Scientist: The target is the K-box domain of the Agamous-like MADS-box protein FUL-L from Vitis vinifera.

Target sequence: QGNWSMDYPKLTARIEVLQRNLRHFVGEDLDPLSLRELQNLEQQLDTALKRIRTRKNQLMHESISELQKKEKSLVEQNNALAKKVKEKEKV

Starting minibinder sequence: IIKRILKKANEIVEELQEMKEIIEAIIEELDDEDDDEEEEENKKILKKTIKIFDKAEELLKKFIKVLSNQ

Backbone model:
Amino acid sequence: QGNWSMDYPKLTARIEVLQRNLRHFVGEDLDPLSLRELQNLEQQLDTALKRIRTRKNQLMHESISELQKKEKSLVEQNNALAKKVKEKEKV
Amino acid sequence: IIKRILKKANEIVEELQEMKEIIEAIIEELDDEDDDEEEEENKKILKKTIKIFDKAEELLKKFIKVLSNQ
């Protein structure tokens, strides 16, 4: 089950900040952006990109962890069943 | 600087598309195991996330076009 939904609002909030800033630049349709404006925009894009990649990596890691947990549970079930079979063989 | 910004903007578009595919697969899994009220709330959050990603992708593509023409 997913605690994943707790991280999505944080990611979308960051993306909404990026959207607002992009909308500002596109909607104004003004003269070429100043160097400072370009630097600020690059930083915002970089931050958003890192956040998206971090969340994607988290999803993959959680999927692997879930599969490992399921494997461990199945191994434990098999060991318990094997022990019960062995006990019944004792008279 | 402009070349770096365009590269990063294109990368974000690609990452958003990949994330949408992953999220859609998660939503499909939740639909199959649909007995939990918490899972219904999670689906709503994921669907909202996809809508936000769609808007961001559209805006990024427009931004890339405008910046490329400079």
């Amino acid at each position: 089950q997913g605690n994943w939904s707790m991280d999505y609002p944080k990611l979308t909030a960051r993306i909404e900040v990026l959207q607002r800033n992009l909308r500002h630049f596109v909607g104004e349709d003004l003269d070429p952006l100043s160097l400072r404006e370009l630097q600020n925009l690059e930083q915002q894009l970089d931050t958003a990109l890192k956040r998206i990649r971090t969340r994607k990596n988290q999803l993959m890691h959680e999927s692997i962890s879930e599969l490992q947990k399921k494997e461990k549970s199945l191994v434990e079930q098999n060991n318990a069943l094997a022990k019960k079979v062995k006990e019944k063989e004792k008279v | 600087i402009i070349k770096r910004i365009l590269k990063k903007a294109n990368e974000i578009v690609e990452e958003l598309q990949e994330m949408k595919e992953i999220i859609e697969a998660i939503i499909e899994e939740l639909d199959d195991e649909d007995d939990d009220e918490e899972e219904e709330e999670n689906k709503k959050i994921l669907k909202k996330t996809i809508k936000i990603f769609d808007k961001a992708e559209e805006l990024l593509k427009k931004f890339i076009k405008v910046l490329s023409n400079q």

Colleague: All structures and effects described here are computed predictions, and none has been confirmed by experiment.

Scientist: What does A56Y do in the binder's second helix?

Colleague: It is predicted to impair binding. Ala56 rests against the target's Gln19, whereas the tyrosine variant cannot be placed reliably on the target. A large ring may not fit where a methyl group sat. The starting design remains the template, the design on which new variants are built.

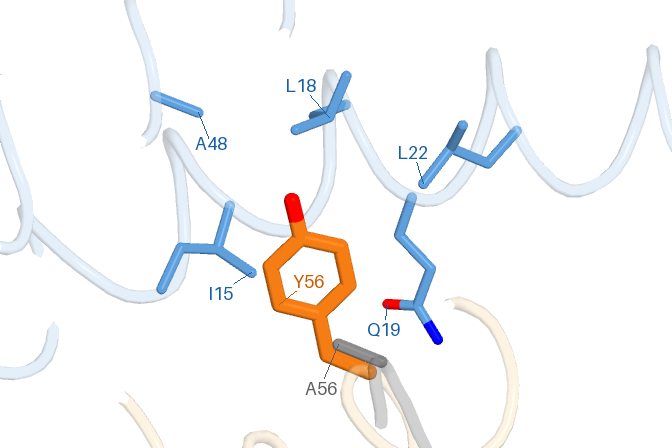
A56Y, with the old side chain gray, the new one orange, and target residues Ile15, Leu18, Gln19, Leu22 and Ala48 blue. These views use one predicted model apiece and draw its polar contacts as dashes; the description keeps to bonds found in a majority of the models.

Scientist: And L30D, in the first helix?

Colleague: That is predicted to be neutral, and it is not kept. Neither leucine nor aspartate touches the target consistently here, which probably explains why the added charge matters little.

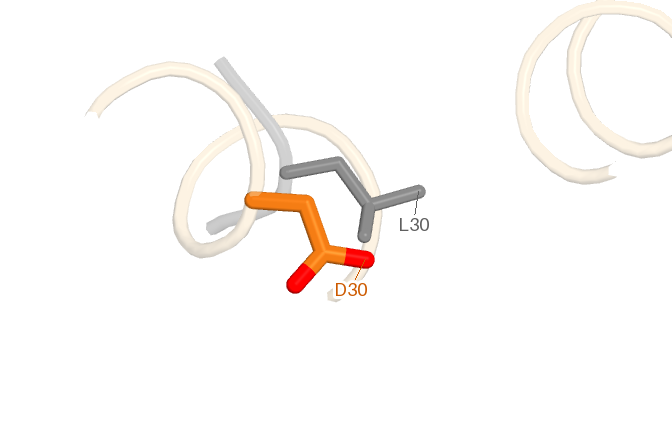
L30D, with no target residue near enough to be drawn.

Scientist: What about E15D, in the same helix?

Colleague: The predicted effect is negative, so the binder keeps Glu15. Both acids form salt bridges with the target's Arg53 and Lys56, but glutamate also lies against Arg53, while the shorter aspartate leans on Lys56. Since the charge is unchanged, reach and packing may make the difference.

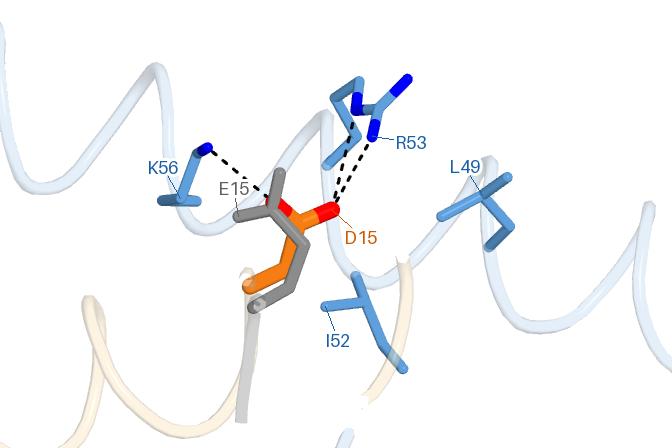
E15D beside target residues Leu49, Ile52, Arg53 and Lys56.

Scientist: How does the neighbouring substitution L16D fare?

Colleague: It is predicted to diminish binding sharply and is dropped. Leu16 makes a hydrophobic contact with the target's Ile52, and with aspartate no dependable bound arrangement emerges. The likely cost is burying a charge against a nonpolar surface.

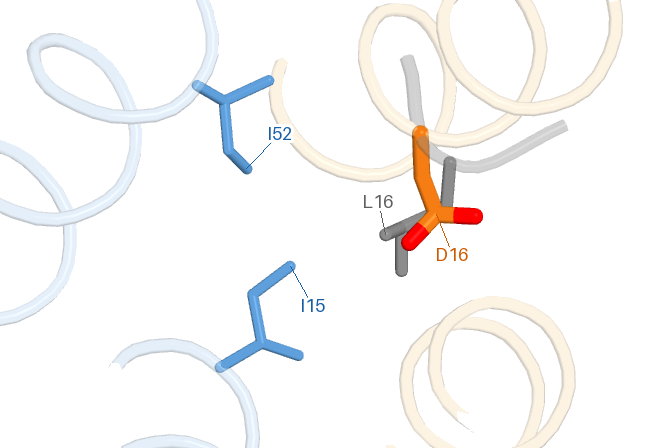
L16D with the target's Ile15 and Ile52.

Scientist: Suppose E15D, E41K, I52E and Q70S come together.

Colleague: Predicted binding is about unchanged, and the template stays. Asp15 retains both salt bridges and touches the target's Ile52. The binder's Glu52 still meets target Thr12, but gives up isoleucine's contact with Glu16 and the backbone hydrogen bond to Gln19. Binder positions 41 and 70 have little or no contact either way. Something may offset the cost of E15D, but this variant cannot say what.

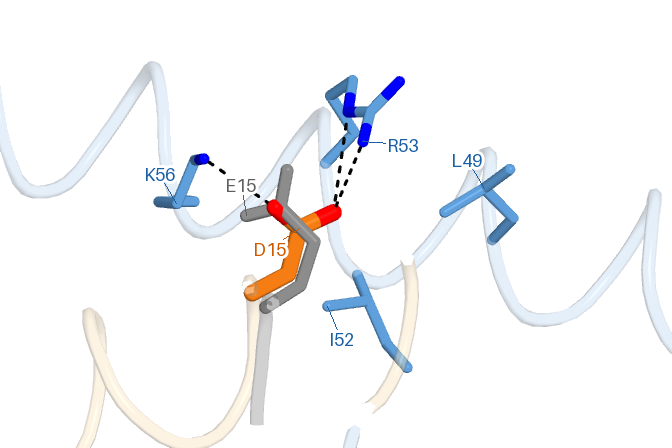
E15D, one of the combined substitutions, with target residues Leu49, Ile52, Arg53 and Lys56.

Scientist: What happens with I26K, in the first helix?

Colleague: It is predicted to improve binding, and this variant becomes the template. Ile26 only grazes the target's Tyr8 and Leu59. Lysine lies against target Trp4 and forms a salt bridge with Glu66. It seems to suit this mixed surface by offering a hydrocarbon stem to the ring and a positive tip to the acid.

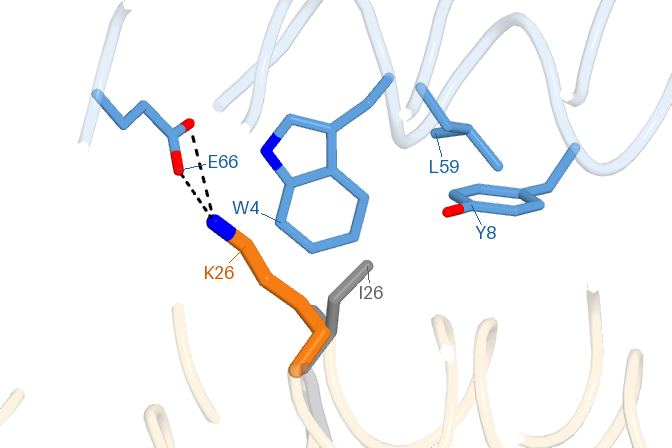
I26K among target residues Trp4, Tyr8, Leu59 and Glu66.

Scientist: And L59W, in the binder's second helix?

Colleague: The predicted effect is negligible, so leucine stays. Tryptophan keeps the contacts with the target's Gln19, Arg23 and Val26 but loses Leu22. Elsewhere, new contacts form near the target's N terminus while the binder's Lys26 loses its salt bridge, so gains and losses may cancel.

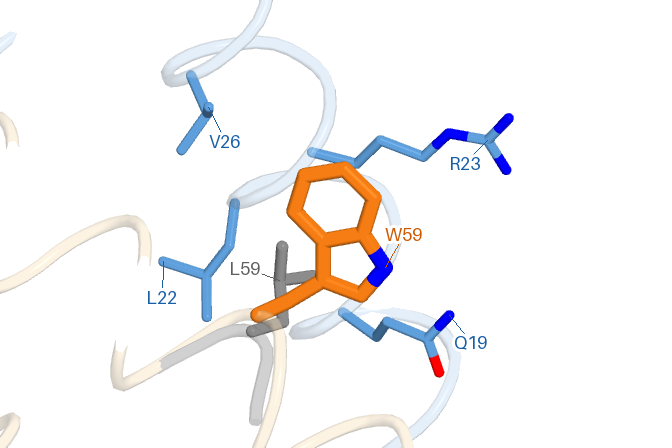
L59W with target residues Gln19, Leu22, Arg23 and Val26.

Scientist: What comes of combining I1F, A9W, E11Y and I22L?

Colleague: The set is predicted to be strongly deleterious and is discarded. In the template, Ile1 touches target Leu35, Leu38 and Gln39, and Ala9 just reaches target Leu45. Glu11 meets target Leu49 and pairs with Arg53, while Ile22 contacts target Leu59 and Met60. The variant has no reliable placement. Crowding by three new rings or loss of the salt bridge could be responsible, but no substitution can be singled out.

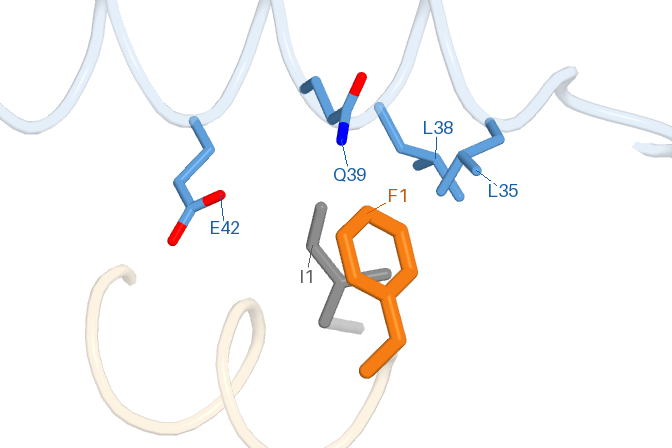
I1F with target residues Leu35, Leu38, Gln39 and Glu42.

Scientist: How about I52T, in the second helix?

Colleague: It is predicted to be neutral and is not adopted here. The binder's Ile52 contacts target Thr12 and Glu16, with a backbone hydrogen bond to Gln19. Threonine sits against Thr12 and Ile15 instead. Both side chains are beta-branched, and the smaller, more polar one appears sufficient.

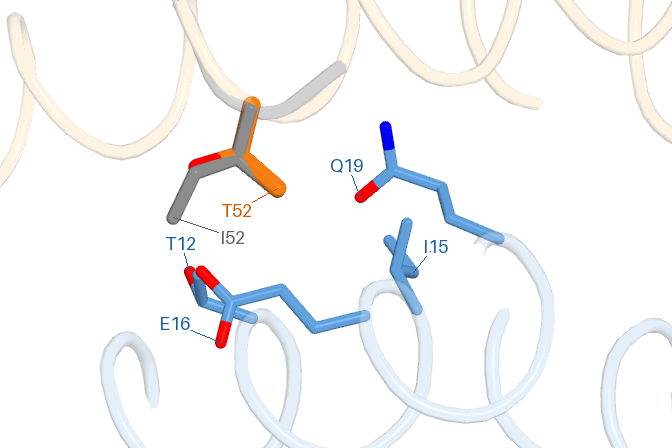
I52T near target residues Thr12, Ile15, Glu16 and Gln19.

Scientist: What does M19F do in the first helix?

Colleague: It is predicted to boost binding slightly, and it joins the template. Methionine touches the target's Leu11, Arg55 and Lys56. Phenylalanine keeps these and adds Tyr8 and Leu59, so the ring plausibly fills the space more fully. The binder's Ile23 loses its own contact with Tyr8, which may limit the gain.

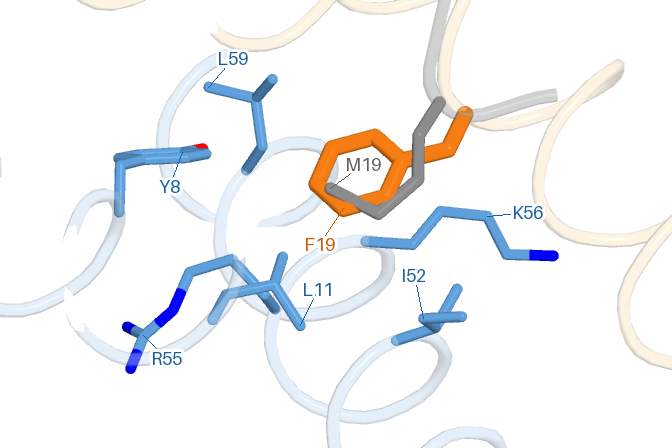
M19F among target residues Tyr8, Leu11, Ile52, Arg55, Lys56 and Leu59.

Scientist: And the reversal K26I on this template?

Colleague: Its predicted effect is negative, so Lys26 stays. Isoleucine reaches the target's Leu59 but gives up both Trp4 and the salt bridge to Glu66. This agrees with the earlier comparison of the two residues.

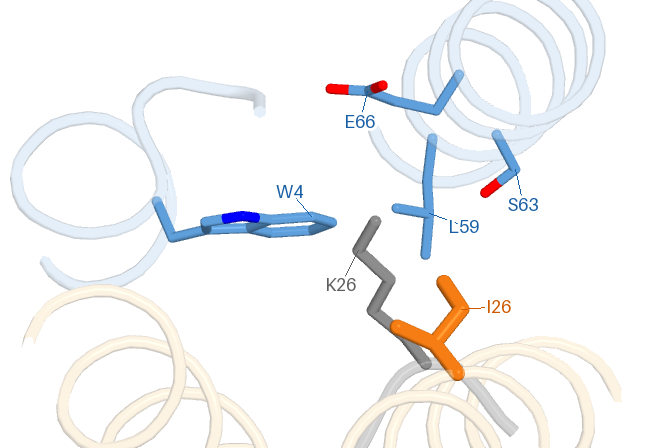
K26I with target residues Trp4, Leu59, Ser63 and Glu66.

Scientist: What about I1T, E15D, K26I and A56N together?

Colleague: They are predicted to impair binding, and none is kept. Thr1 holds on to target Leu38 but loses Leu35 and Gln39. Asp15 retains its salt bridges, while Ile26 touches target Trp4 and Leu59 without pairing with Glu66. Asn56 stays against target Gln19 and adds Ile15, hydrogen bonding to its backbone. E15D and K26I are each unfavorable alone and probably contribute, but the effects of the other two are unresolved.

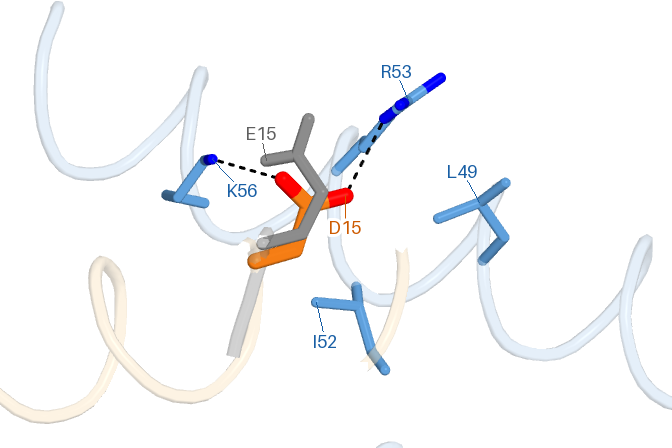
E15D from this combination, beside target residues Leu49, Ile52, Arg53 and Lys56.

Scientist: What does Q70N do at the binder's C terminus?

Colleague: Predicted binding hardly moves, and the template is unchanged. Glutamine only brushes the target's Pro32, and the shorter asparagine has no lasting contact, so this end seems to contribute little.

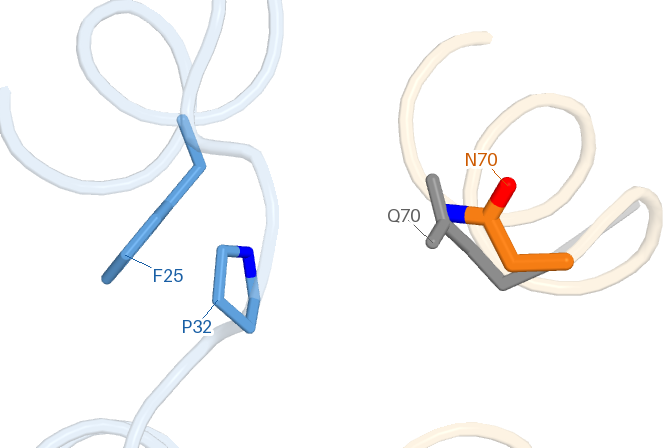
Q70N with the target's Phe25 and Pro32.

Scientist: And I23L, in the first helix?

Colleague: That is predicted to be neutral, so isoleucine remains. Leucine trades a marginal contact with target Leu59 for packing against Tyr8. Meanwhile the binder's Phe19 loses target Leu59, which suggests that contacts are redistributed without a net gain.

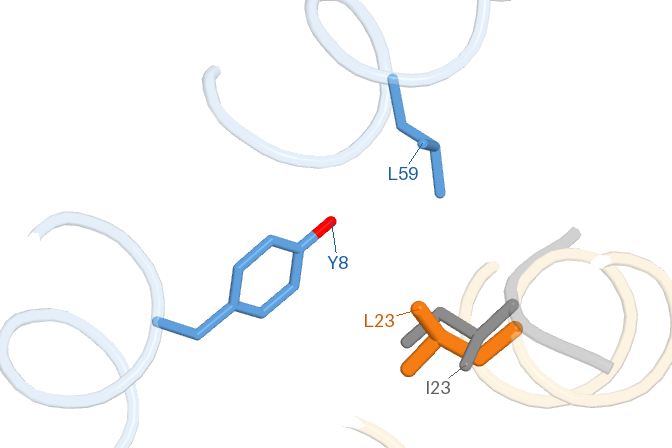
I23L with the target's Tyr8 and Leu59.

Scientist: How does a variant with I22L, K47R, I52T and Q70N fare?

Colleague: It is predicted to be beneficial, and all four substitutions enter the template. The binder's Leu22 keeps target Lys56 but loses Leu59 and Met60. Thr52 keeps target Thr12 and Ile15 but loses Glu16. Neither Arg47 nor Asn70 engages the target steadily. These contacts do not explain the gain. I52T and Q70N are each neutral alone on earlier templates, and the other two are never isolated, so the credit belongs to the set.

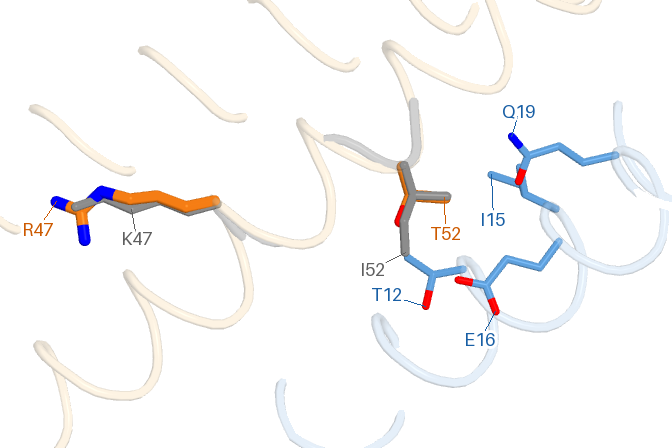
I52T and K47R, with target residues Thr12, Ile15, Glu16 and Gln19.

Scientist: What about K26L?

Colleague: It is predicted to diminish binding, and lysine is retained. Leucine still lies against the target's Trp4 but cannot form the salt bridge with Glu66. Together with the isoleucine variants, this suggests that hydrophobic contact alone does not replace what lysine provides.

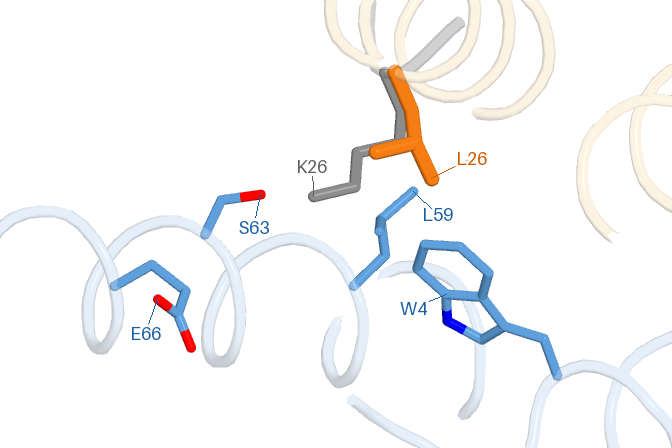
K26L with target residues Trp4, Leu59, Ser63 and Glu66.

Scientist: And F53W, in the second helix?

Colleague: The predicted effect is negative, so Phe53 stays. Tryptophan preserves the contacts with target Leu11 and Ile15 and adds a hydrogen bond to Thr12. However, the binder's Thr49 loses target Thr12, its Thr52 loses Ile15, and its Asn42 loses Trp4. The larger ring may disturb more packing than the hydrogen bond repays.

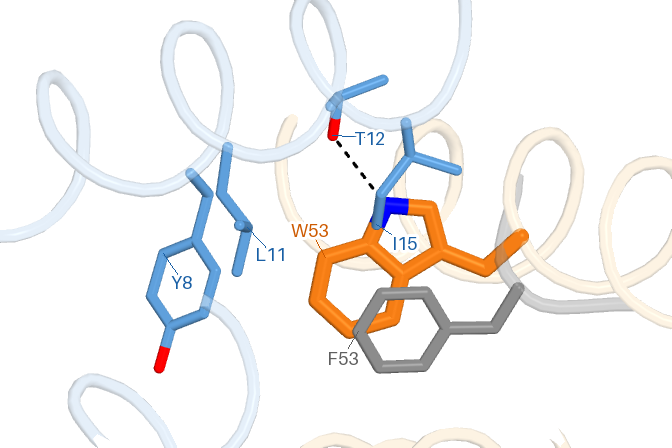
F53W among target residues Tyr8, Leu11, Thr12 and Ile15.

Scientist: Which design is best overall?

Colleague: The one carrying M19F, I22L, I26K, K47R, I52T and Q70N. It is predicted to bind far better than the starting design, with moderate confidence in the modelled interface.

Final sequence: IIKRILKKANEIVEELQEFKELIEAKIEELDDEDDDEEEEENKKILRKTIKTFDKAEELLKKFIKVLSNN

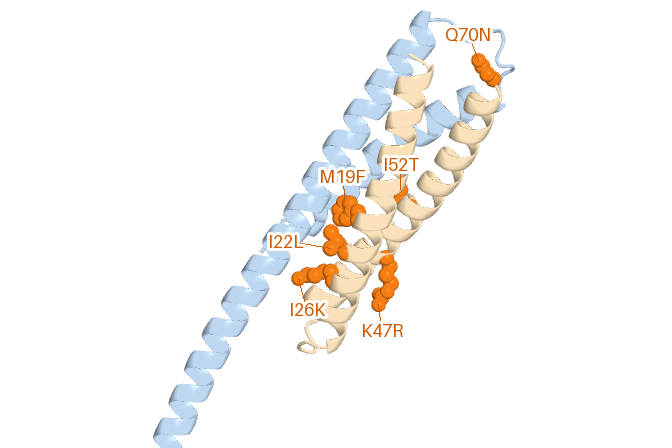
The final complex, with the target pale blue, the binder pale orange, and side chains that differ from the start as orange spheres.

Scientist: So what does this target want from a binder?

Colleague: The predictions favor a long hydrophobic face bordered by complementary charges. Along the first helix and its leading residue, the binder's Ile1, Ile5, Ile12 and Leu16 cover the target's Leu35, Leu38, Leu45, Leu49 and Ile52. On the second, Phe53 meets target Leu11 and Ile15, while Leu59, Leu60 and Phe63 gather around target Leu22. The binder's Arg4 and Lys8 face the target's acidic Glu42 and Asp46, and its Glu11, Glu15 and Glu18 face Arg53 and Lys56. Many of these roles rest on modelled contacts alone.

Single substitutions favor lysine at binder position 26, between target Trp4 and Glu66, glutamate over aspartate at 15, and, slightly, phenylalanine at 19. Position 52 accepts threonine, and position 70 tolerates a shorter amide. The predictions argue against aspartate at 16, isoleucine or leucine at 26, and oversized rings such as tryptophan at 53 or tyrosine at 56.